Student: The target is copper resistance protein D from Streptomyces, possibly just one domain of it: MVTVPFDTGTPNGYGTVQITFLSGRVGDNTVEALVYGADGGVTAVPELRLTLTQQAQRIGPLDAKLADRGGYWSTDRVRLPLPGTWNLRVTVRVTDIDQVTVSKNVTIRPPPN

The starting binder is a nanobody, numbered sequentially along its chain: EVQLVESGGGLVQPGGSLRLSCAASGYPISAFDVGWYRQAPGKGREFVAAIYDGGSTFYADSVKGRFTISRDNSKNTVYLQMNSLRAEDTAVYYCAAEFIDDGLVGYWGQGTQVTVSS

Modelled complex:
């Protein structure tokens, strides 16, 4: 589970995105995301995008292609070909025009033995 | 094994104060971003406050100016100071921690009850 704060600079245009990877290892991952809005409740946003870049090996940006599931966002498959530090870039659009991109590094572990 | 234990909940009158503690064991609290969440009966979980690496903080609008999150690395503990409590603050409060370096591994406490009632 990784949590990334965001703030578009507009009233009520801030909150946090909670992102979960299943498994968090090299290979195929399921990614799920929830947005907690300014009131602290889980909220819908018009758009949520996630890309992953491994700068050391120049892999990416890989688009997770999150789909709105009516209360959370998910995809069944994001293929991560290498372990190590990946930069997550999250774009949250809260209105027709207001959006922000925030980022956080995460560690992708080697495949299981 | 990393464990989080919340404490400091209880019954308090409106306008009162409580300080919640999230005590970590098995690893330094300084290795985590830590958040507080709450859940009232029959409602979904709600974000309350978080403290991140470097000490930056975020608060839900419903608690801004009333609640303060802080970290004391020497006590391996994150606190939530809750002032000017209201009936709508009644909930089970949970702390959650995620590794700063490995953001994909996270832990939840079992929760502590806060009840604001006359």
């Amino acid at each position: 589970m990784v949590t990334v704060p965001f703030d578009t600079g507009t009233p009520n245009g801030y909150g946090t995105v909670q992102i979960t990877f299943l498994s968090g290892r090299v290979g195929d991952n399921t990614v799920e995301a929830l947005v907690y809005g300014a009131d602290g409740g889980v909220t819908a946003v018009p758009e949520l995008r996630l890309t992953l870049t491994q700068q050391a090996q120049r892999i990416g940006p890989l688009d997770a292609k999150l789909a709105d599931r009516g209360g959370y966002w998910s995809t069944d498959r994001v293929r991560l070909p290498l372990p190590g530090t990946w930069n997550l870039r999250v774009t949250v659009r809260v209105t027709d025009i207001d959006q922000v991109t925030v980022s956080k590094n995460v560690t992708i572990r080697p495949p299981p033995n | 094994e990393v464990q989080l234990v919340e404490s400091g909940g209880g019954l308090v009158q409106p306008g009162g104060s409580l300080r919640l503690s999230c005590a970590a064991s098995g690893y330094p609290i300084s290795a985590f971003d830590v958040g507080w969440y709450r859940q009232a009966p029959g409602k979904g979980r709600e974000f309350v406050a978080a403290i991140y690496d470097g000490g930056s903080t975020f608060y839900a609008d419903s608690v801004k100016g009333r609640f303060t999150i802080s970290r004391d690395n020497s006590k391996n503990t994150v606190y939530l100071q809750m002032n000017s409590l209201r009936a709508e603050d009644t909930a089970v409060y949970y702390c959650a921690a995620e590794f700063i370096d490995d953001g994909l591994v996270g832990y939840w406490g079992q929760g502590t009850q806060v009840t604001v009632s006359s």

How does it sit?

Tutor: The structures here are computed, and every statement about binding is a prediction from a modelled interface rather than a measurement. The binder's CDR3 lies along the target's first residues, with Leu104 against target Phe21, Gly24 and Val106. Binder Asp33 and Glu98 form salt bridges with target Lys104, and Tyr52 in CDR2 rests on target Pro5. Framework residues, including Tyr37, Phe47 and Asp61, cover a patch around target Tyr14, Tyr36 and Gly40.

Student: Is the valine 105 to leucine variant a weaker or stronger partner for the target?

Tutor: Much weaker, the prediction suggests, with no reliable pose. Val105, in CDR3, only grazes target Met1 and Arg109, so its contacts don't explain the loss. We keep the starting design.

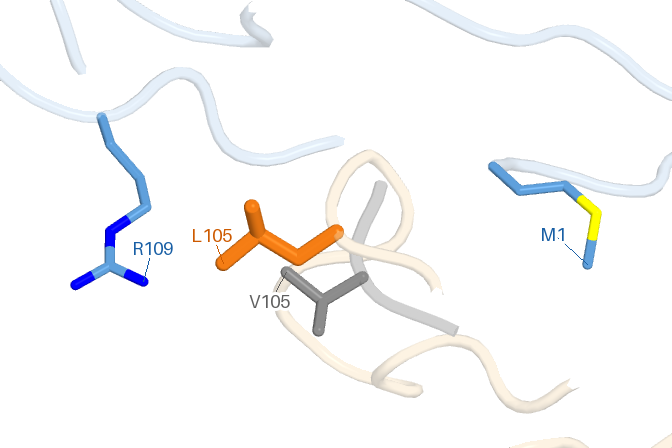
Valine 105 to leucine near target Met1 and Arg109, with the old side chain gray, the new one orange and target residues blue. Here and below, any dashes link polar atoms that lie close in one sampled model; some don't hold up in repeat predictions, and the text doesn't count them.

Student: Up, down or flat: binding after glycine 103 to proline?

Tutor: Up, as predicted. Gly103 in CDR3 makes a backbone hydrogen bond with target Val2. Proline gives that up but packs against target Val2, Lys104 and Val106. Binder Leu104 also gains contact with Val2, while Tyr37 loses its hydrogen bond to target Gln18. The ring probably adds nonpolar contact and stiffens the loop. This becomes the working design.

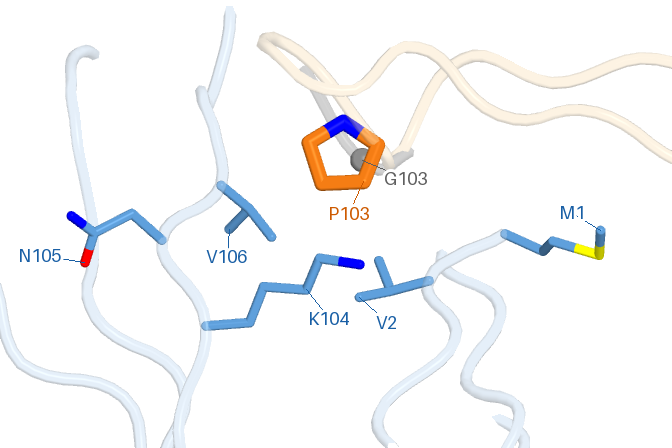
Glycine 103 to proline, with target Val2, Lys104 and Val106.

Student: With Pro103 in place, would you rate valine 105 to leucine as positive, negative or null for affinity?

Tutor: Null, most likely, going by the model. Either side chain just brushes target Arg109, and binder Pro103 picks up contact with target Asn105. The same edit thus fares differently in a different loop, perhaps because proline steadies it. The working design keeps valine.

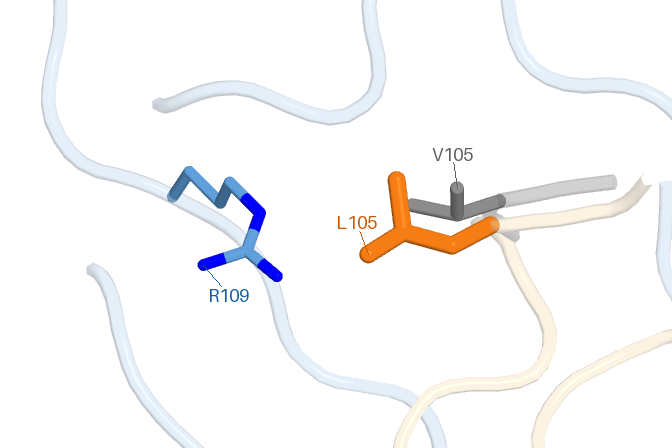
Valine 105 to leucine beside target Arg109.

Student: In what direction, if any, would leucine 104 to histidine move binding?

Tutor: Sharply downward in the prediction, and the pose becomes uncertain. Binder Leu104 nestles among target Val2, Phe21 and Val106, all hydrophobic. A flat, polar histidine ring probably suits that patch poorly, so leucine stays.

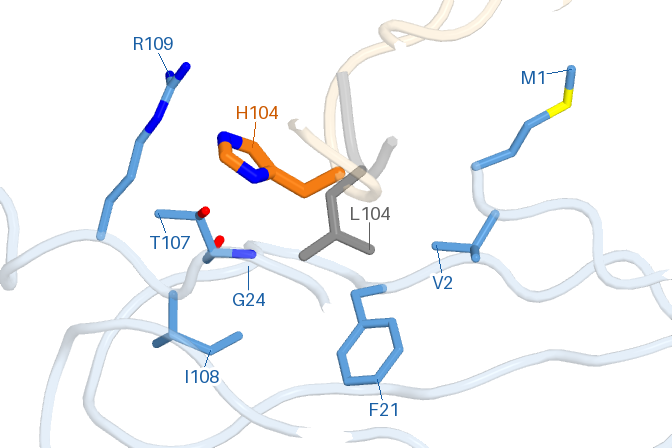
Leucine 104 to histidine, laid onto the working design's pose, with target Val2, Phe21 and Gly24.

Student: Judge the leucine 104 to glutamate variant: does binding drop?

Tutor: Yes, it is predicted to drop steeply, without a dependable pose. Glutamate would bring a charge to those same nonpolar target residues, and burying a carboxylate without a partner is costly. Both replacements suggest that this position needs a hydrophobic side chain.

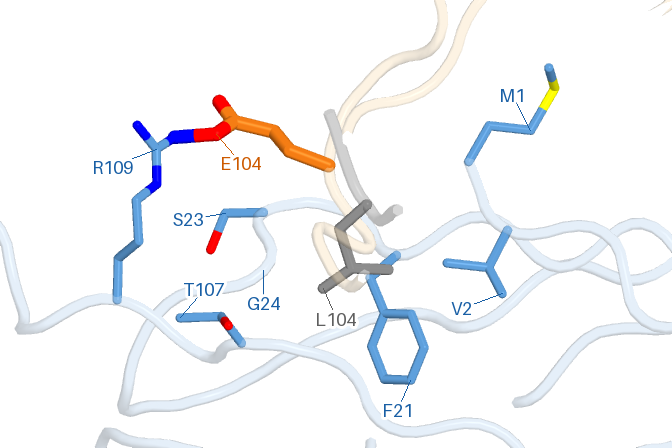
Leucine 104 to glutamate, with target Val2, Phe21 and Arg109.

Student: Following aspartate 102 to threonine, how does the binder compare with the working design?

Tutor: It is expected to bind far worse, and the model cannot place it with confidence. In the working design, Asp102 in CDR3 forms a salt bridge with target Arg109. Neutral threonine cannot replace that pairing, which may account for the loss. Aspartate stays.

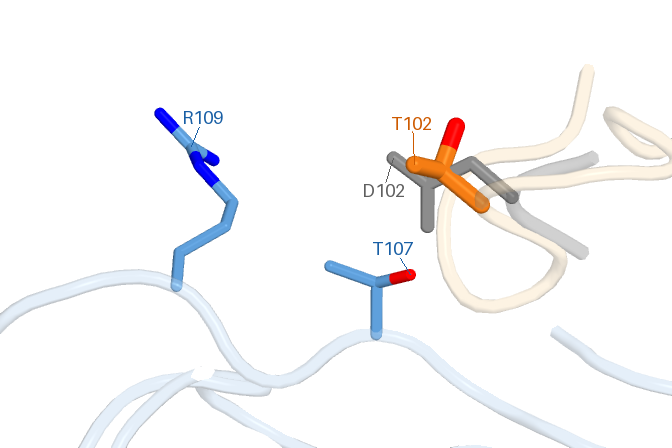
Aspartate 102 to threonine, with target Thr107 and Arg109.

Student: Does proline 103 to valine make a weaker or stronger partner?

Tutor: A much weaker one, it appears from the model, with no trustworthy pose. Valine is nonpolar and might seem able to take over proline's packing on target Val2, Lys104 and Val106. That it fares so poorly suggests the ring's shape or its restraint on the backbone matters.

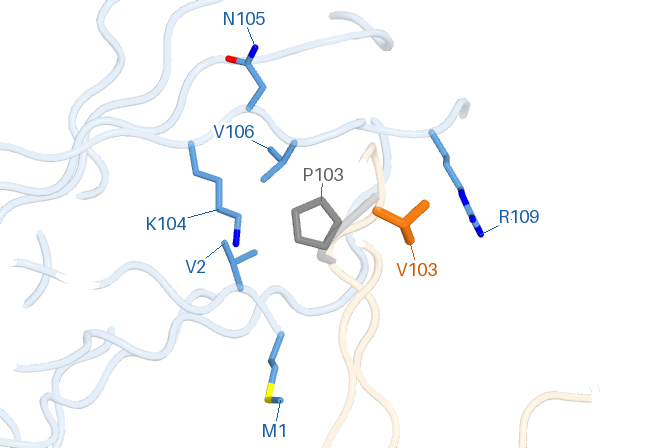
Proline 103 to valine, laid onto the working design's pose, with target Val2, Lys104 and Val106.

Student: Is binding up, down or flat after valine 105 to serine?

Tutor: Down, by prediction. Serine makes a hydrogen bond to target Arg109, which valine hardly touches, so the contacts don't explain the decline. An extra hydrogen bond need not improve a design, and valine stays.

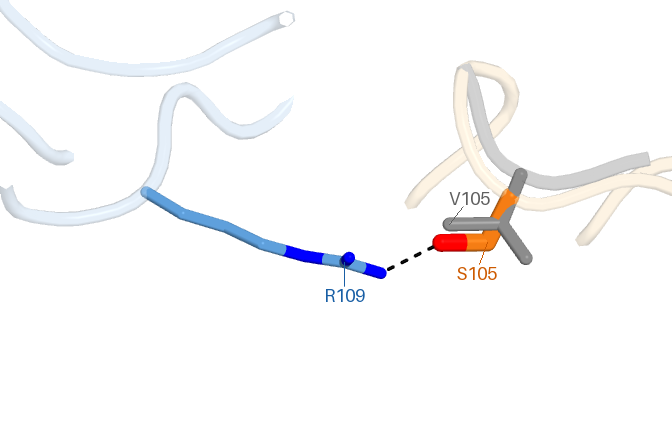
Valine 105 to serine beside target Arg109.

Student: Rate glycine 106 to methionine: positive, negative or null for affinity?

Tutor: Strongly negative, most likely, since the prediction finds no convincing pose. Gly106 in CDR3 has no lasting contact with the target, so there is no lost interaction to blame. The loop may need glycine's flexibility or lack room for a side chain. We keep glycine.

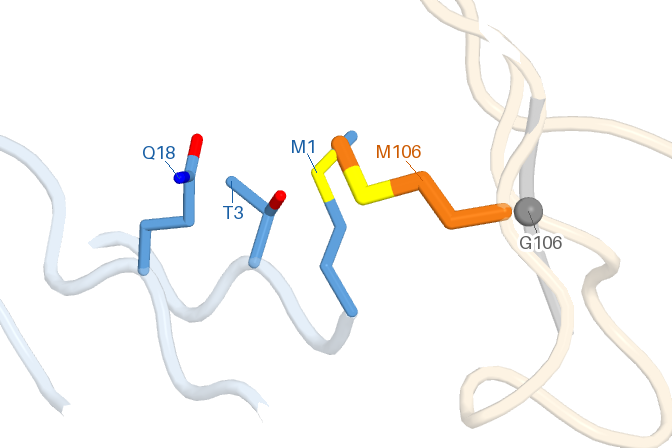
Glycine 106 to methionine, laid onto the working design's pose, with target Met1, Thr3 and Gln18.

Student: Which way, if any, would tyrosine 52 to phenylalanine move binding?

Tutor: Upward, according to the model. Tyr52 rests on target Pro5, whereas phenylalanine packs against both Pro5 and Thr3. Elsewhere, binder Tyr37 and Arg45 gain hydrogen bonds to target Gln18, and Pro103 gains a backbone hydrogen bond with target Met1. Removing the hydroxyl may let the ring settle closer and the interface adjust around it. The working design now carries Phe52 and Pro103.

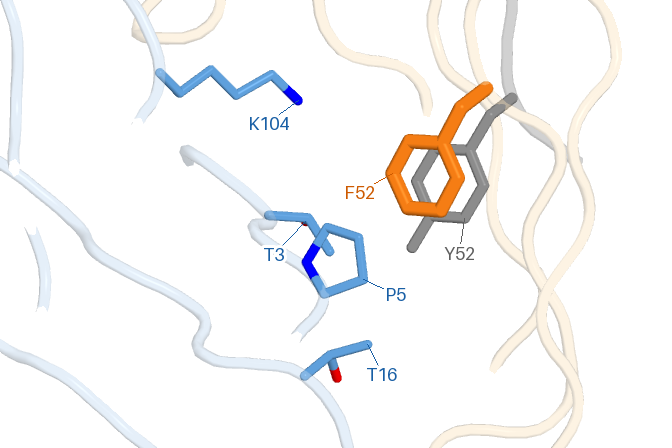
Tyrosine 52 to phenylalanine, with target Thr3 and Pro5.

Student: Take valine 105 to alanine: does binding drop?

Tutor: Yes, the computed binding drops. Neither residue holds a contact with the target, but binder Phe52 loses its packing on target Thr3. The effect seems indirect, and as with serine, a small side chain may support the loop less well. Valine stays.

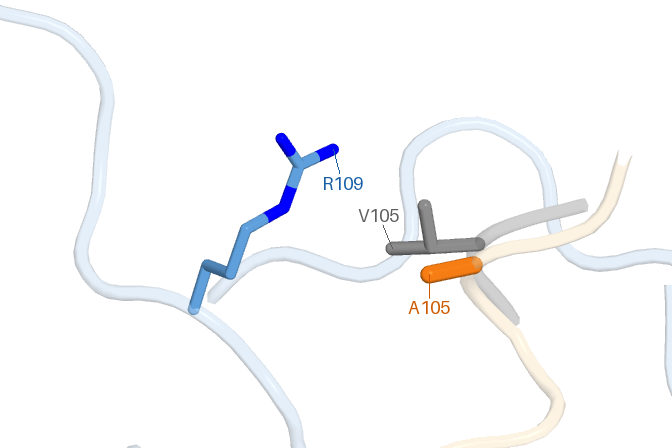
Valine 105 to alanine, with target Arg109.

Student: After valine 105 to threonine, how does the binder compare with the working design?

Tutor: It is predicted to bind comparably. Threonine also makes no sustained target contact, and it shares valine's branched shape. Since leucine is tolerated alongside Pro103 too, while serine and alanine fall short, some bulk seems to matter more than polarity. The working design is unchanged.

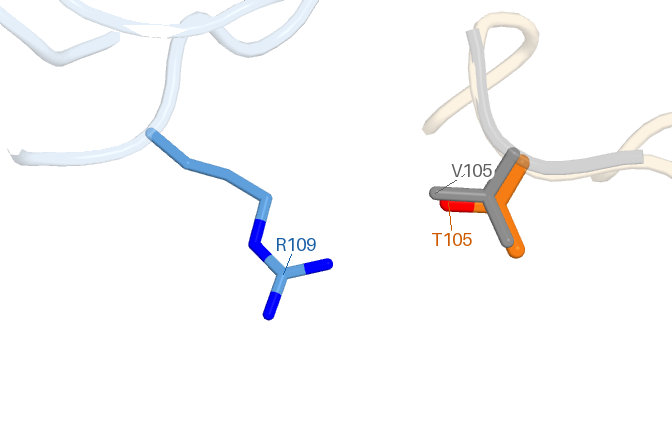
Valine 105 to threonine, with target Arg109.

Student: Is the phenylalanine 52 to valine variant a weaker or stronger partner?

Tutor: Far weaker, it appears in the prediction. The ring's packing on target Thr3 and Pro5 disappears, as does binder Pro103's backbone hydrogen bond with target Met1. Valine is hydrophobic but probably too short to reach.

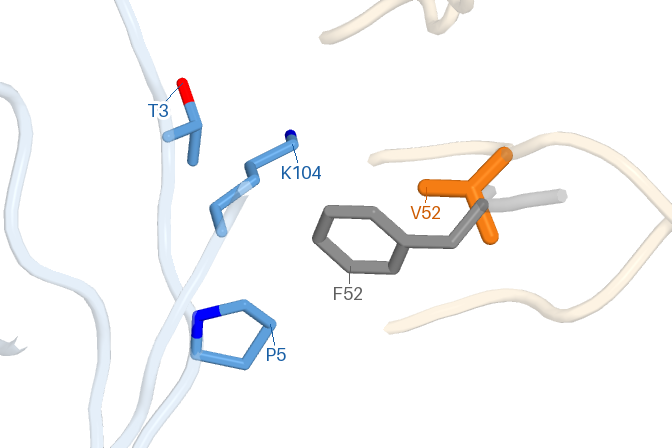
Phenylalanine 52 to valine, with target Thr3 and Pro5.

Student: Up, down or flat after phenylalanine 52 to isoleucine?

Tutor: Down in the model, though less severely than with valine. Isoleucine likewise fails to hold contact with target Thr3 or Pro5. Both tyrosine and phenylalanine reach Pro5, so a broad aromatic ring seems to be what fits. Phe52 stays.

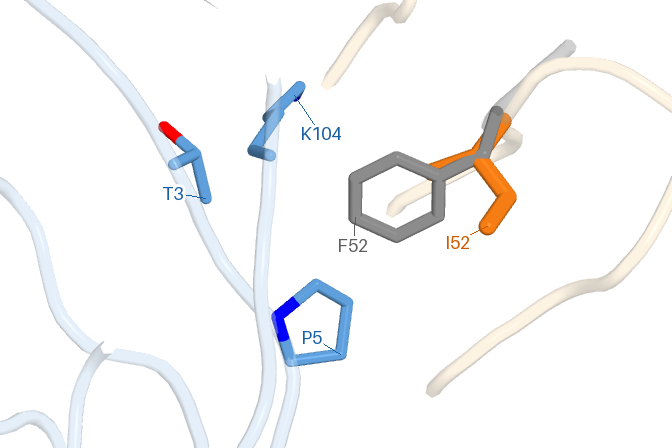
Phenylalanine 52 to isoleucine, with target Thr3 and Pro5.

Student: How would you rate proline 103 back to glycine for affinity?

Tutor: Most likely negative, with a large predicted loss. Glycine keeps the backbone hydrogen bond with target Met1 and regains the one with Val2. However, the ring's packing on target Val2, Lys104 and Val106 goes, and binder Leu104 loses touch with Val2. Proline's packing and rigidity appear to outweigh the recovered bond, so it stays.

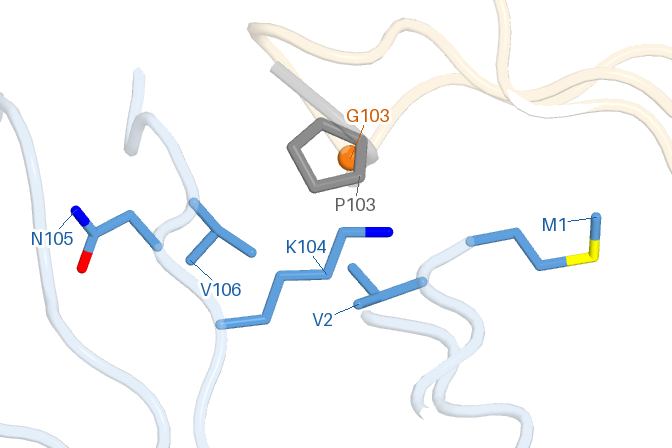
Proline 103 to glycine, with target Met1, Val2, Lys104 and Val106.

Student: In what direction, if any, would glutamate 98 to aspartate move binding?

Tutor: Steeply downward, the model predicts. Glu98 in CDR3 packs on target Val2 and Thr3, hydrogen bonds to both the side chain and backbone of Thr3, and pairs with target Lys104. Aspartate only packs on target Met1. Binder Phe52 also loses Thr3, and a new hydrogen bond from Ser62 to the backbone of target Asp39 doesn't compensate. With the charge unchanged, the shorter reach is the likely cause. Glutamate stays.

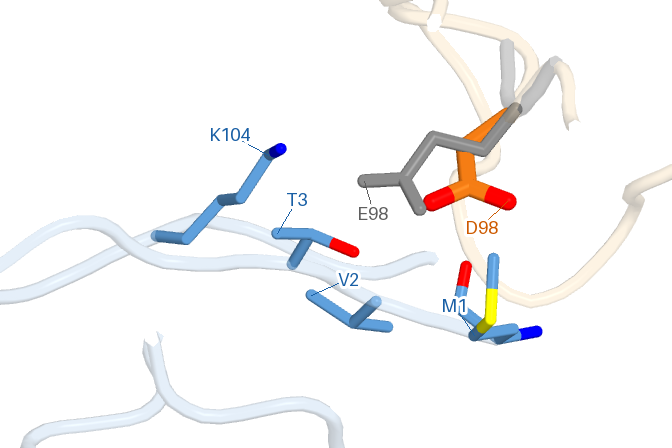
Glutamate 98 to aspartate, with target Met1, Val2, Thr3 and Lys104.

Student: Which design comes out best overall?

Tutor: The one carrying glycine 103 to proline and tyrosine 52 to phenylalanine. It is predicted to bind far better than the start, although confidence in its modelled interface is only moderate. Its sequence is: EVQLVESGGGLVQPGGSLRLSCAASGYPISAFDVGWYRQAPGKGREFVAAIFDGGSTFYADSVKGRFTISRDNSKNTVYLQMNSLRAEDTAVYYCAAEFIDDPLVGYWGQGTQVTVSS

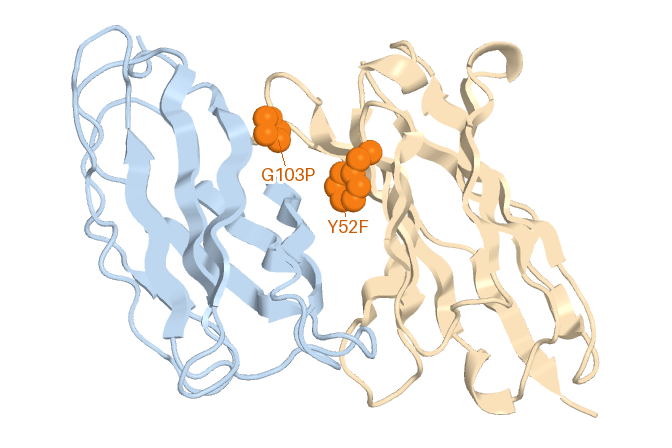
The whole final complex, with the target pale blue, the binder pale orange and the side chains that differ from the start as orange spheres.

Student: So what does this target want from a binder?

Tutor: The predictions favor nonpolar packing around target Val2, Phe21 and Val106, supplied by a rigid proline at binder position 103 and a leucine at 104. They favor an aromatic ring at 52, preferably phenylalanine, against target Thr3 and Pro5. Position 98 needs glutamate's length to reach target Thr3 and Lys104. Aspartate is preferred at 102, though its salt bridge is not a steady feature of the final model, along with valine or similar bulk at 105 and glycine at 106.

Binder Asp33, Phe58 and framework residues such as Tyr37, Arg45, Phe47 and Asp61 also carry the interface, but no variant tests them. The predictions argue against polar or charged residues at 104, glycine or valine at 103, aliphatic replacements at 52, a shorter acid at 98, threonine at 102, very small side chains at 105 and a bulky one at 106.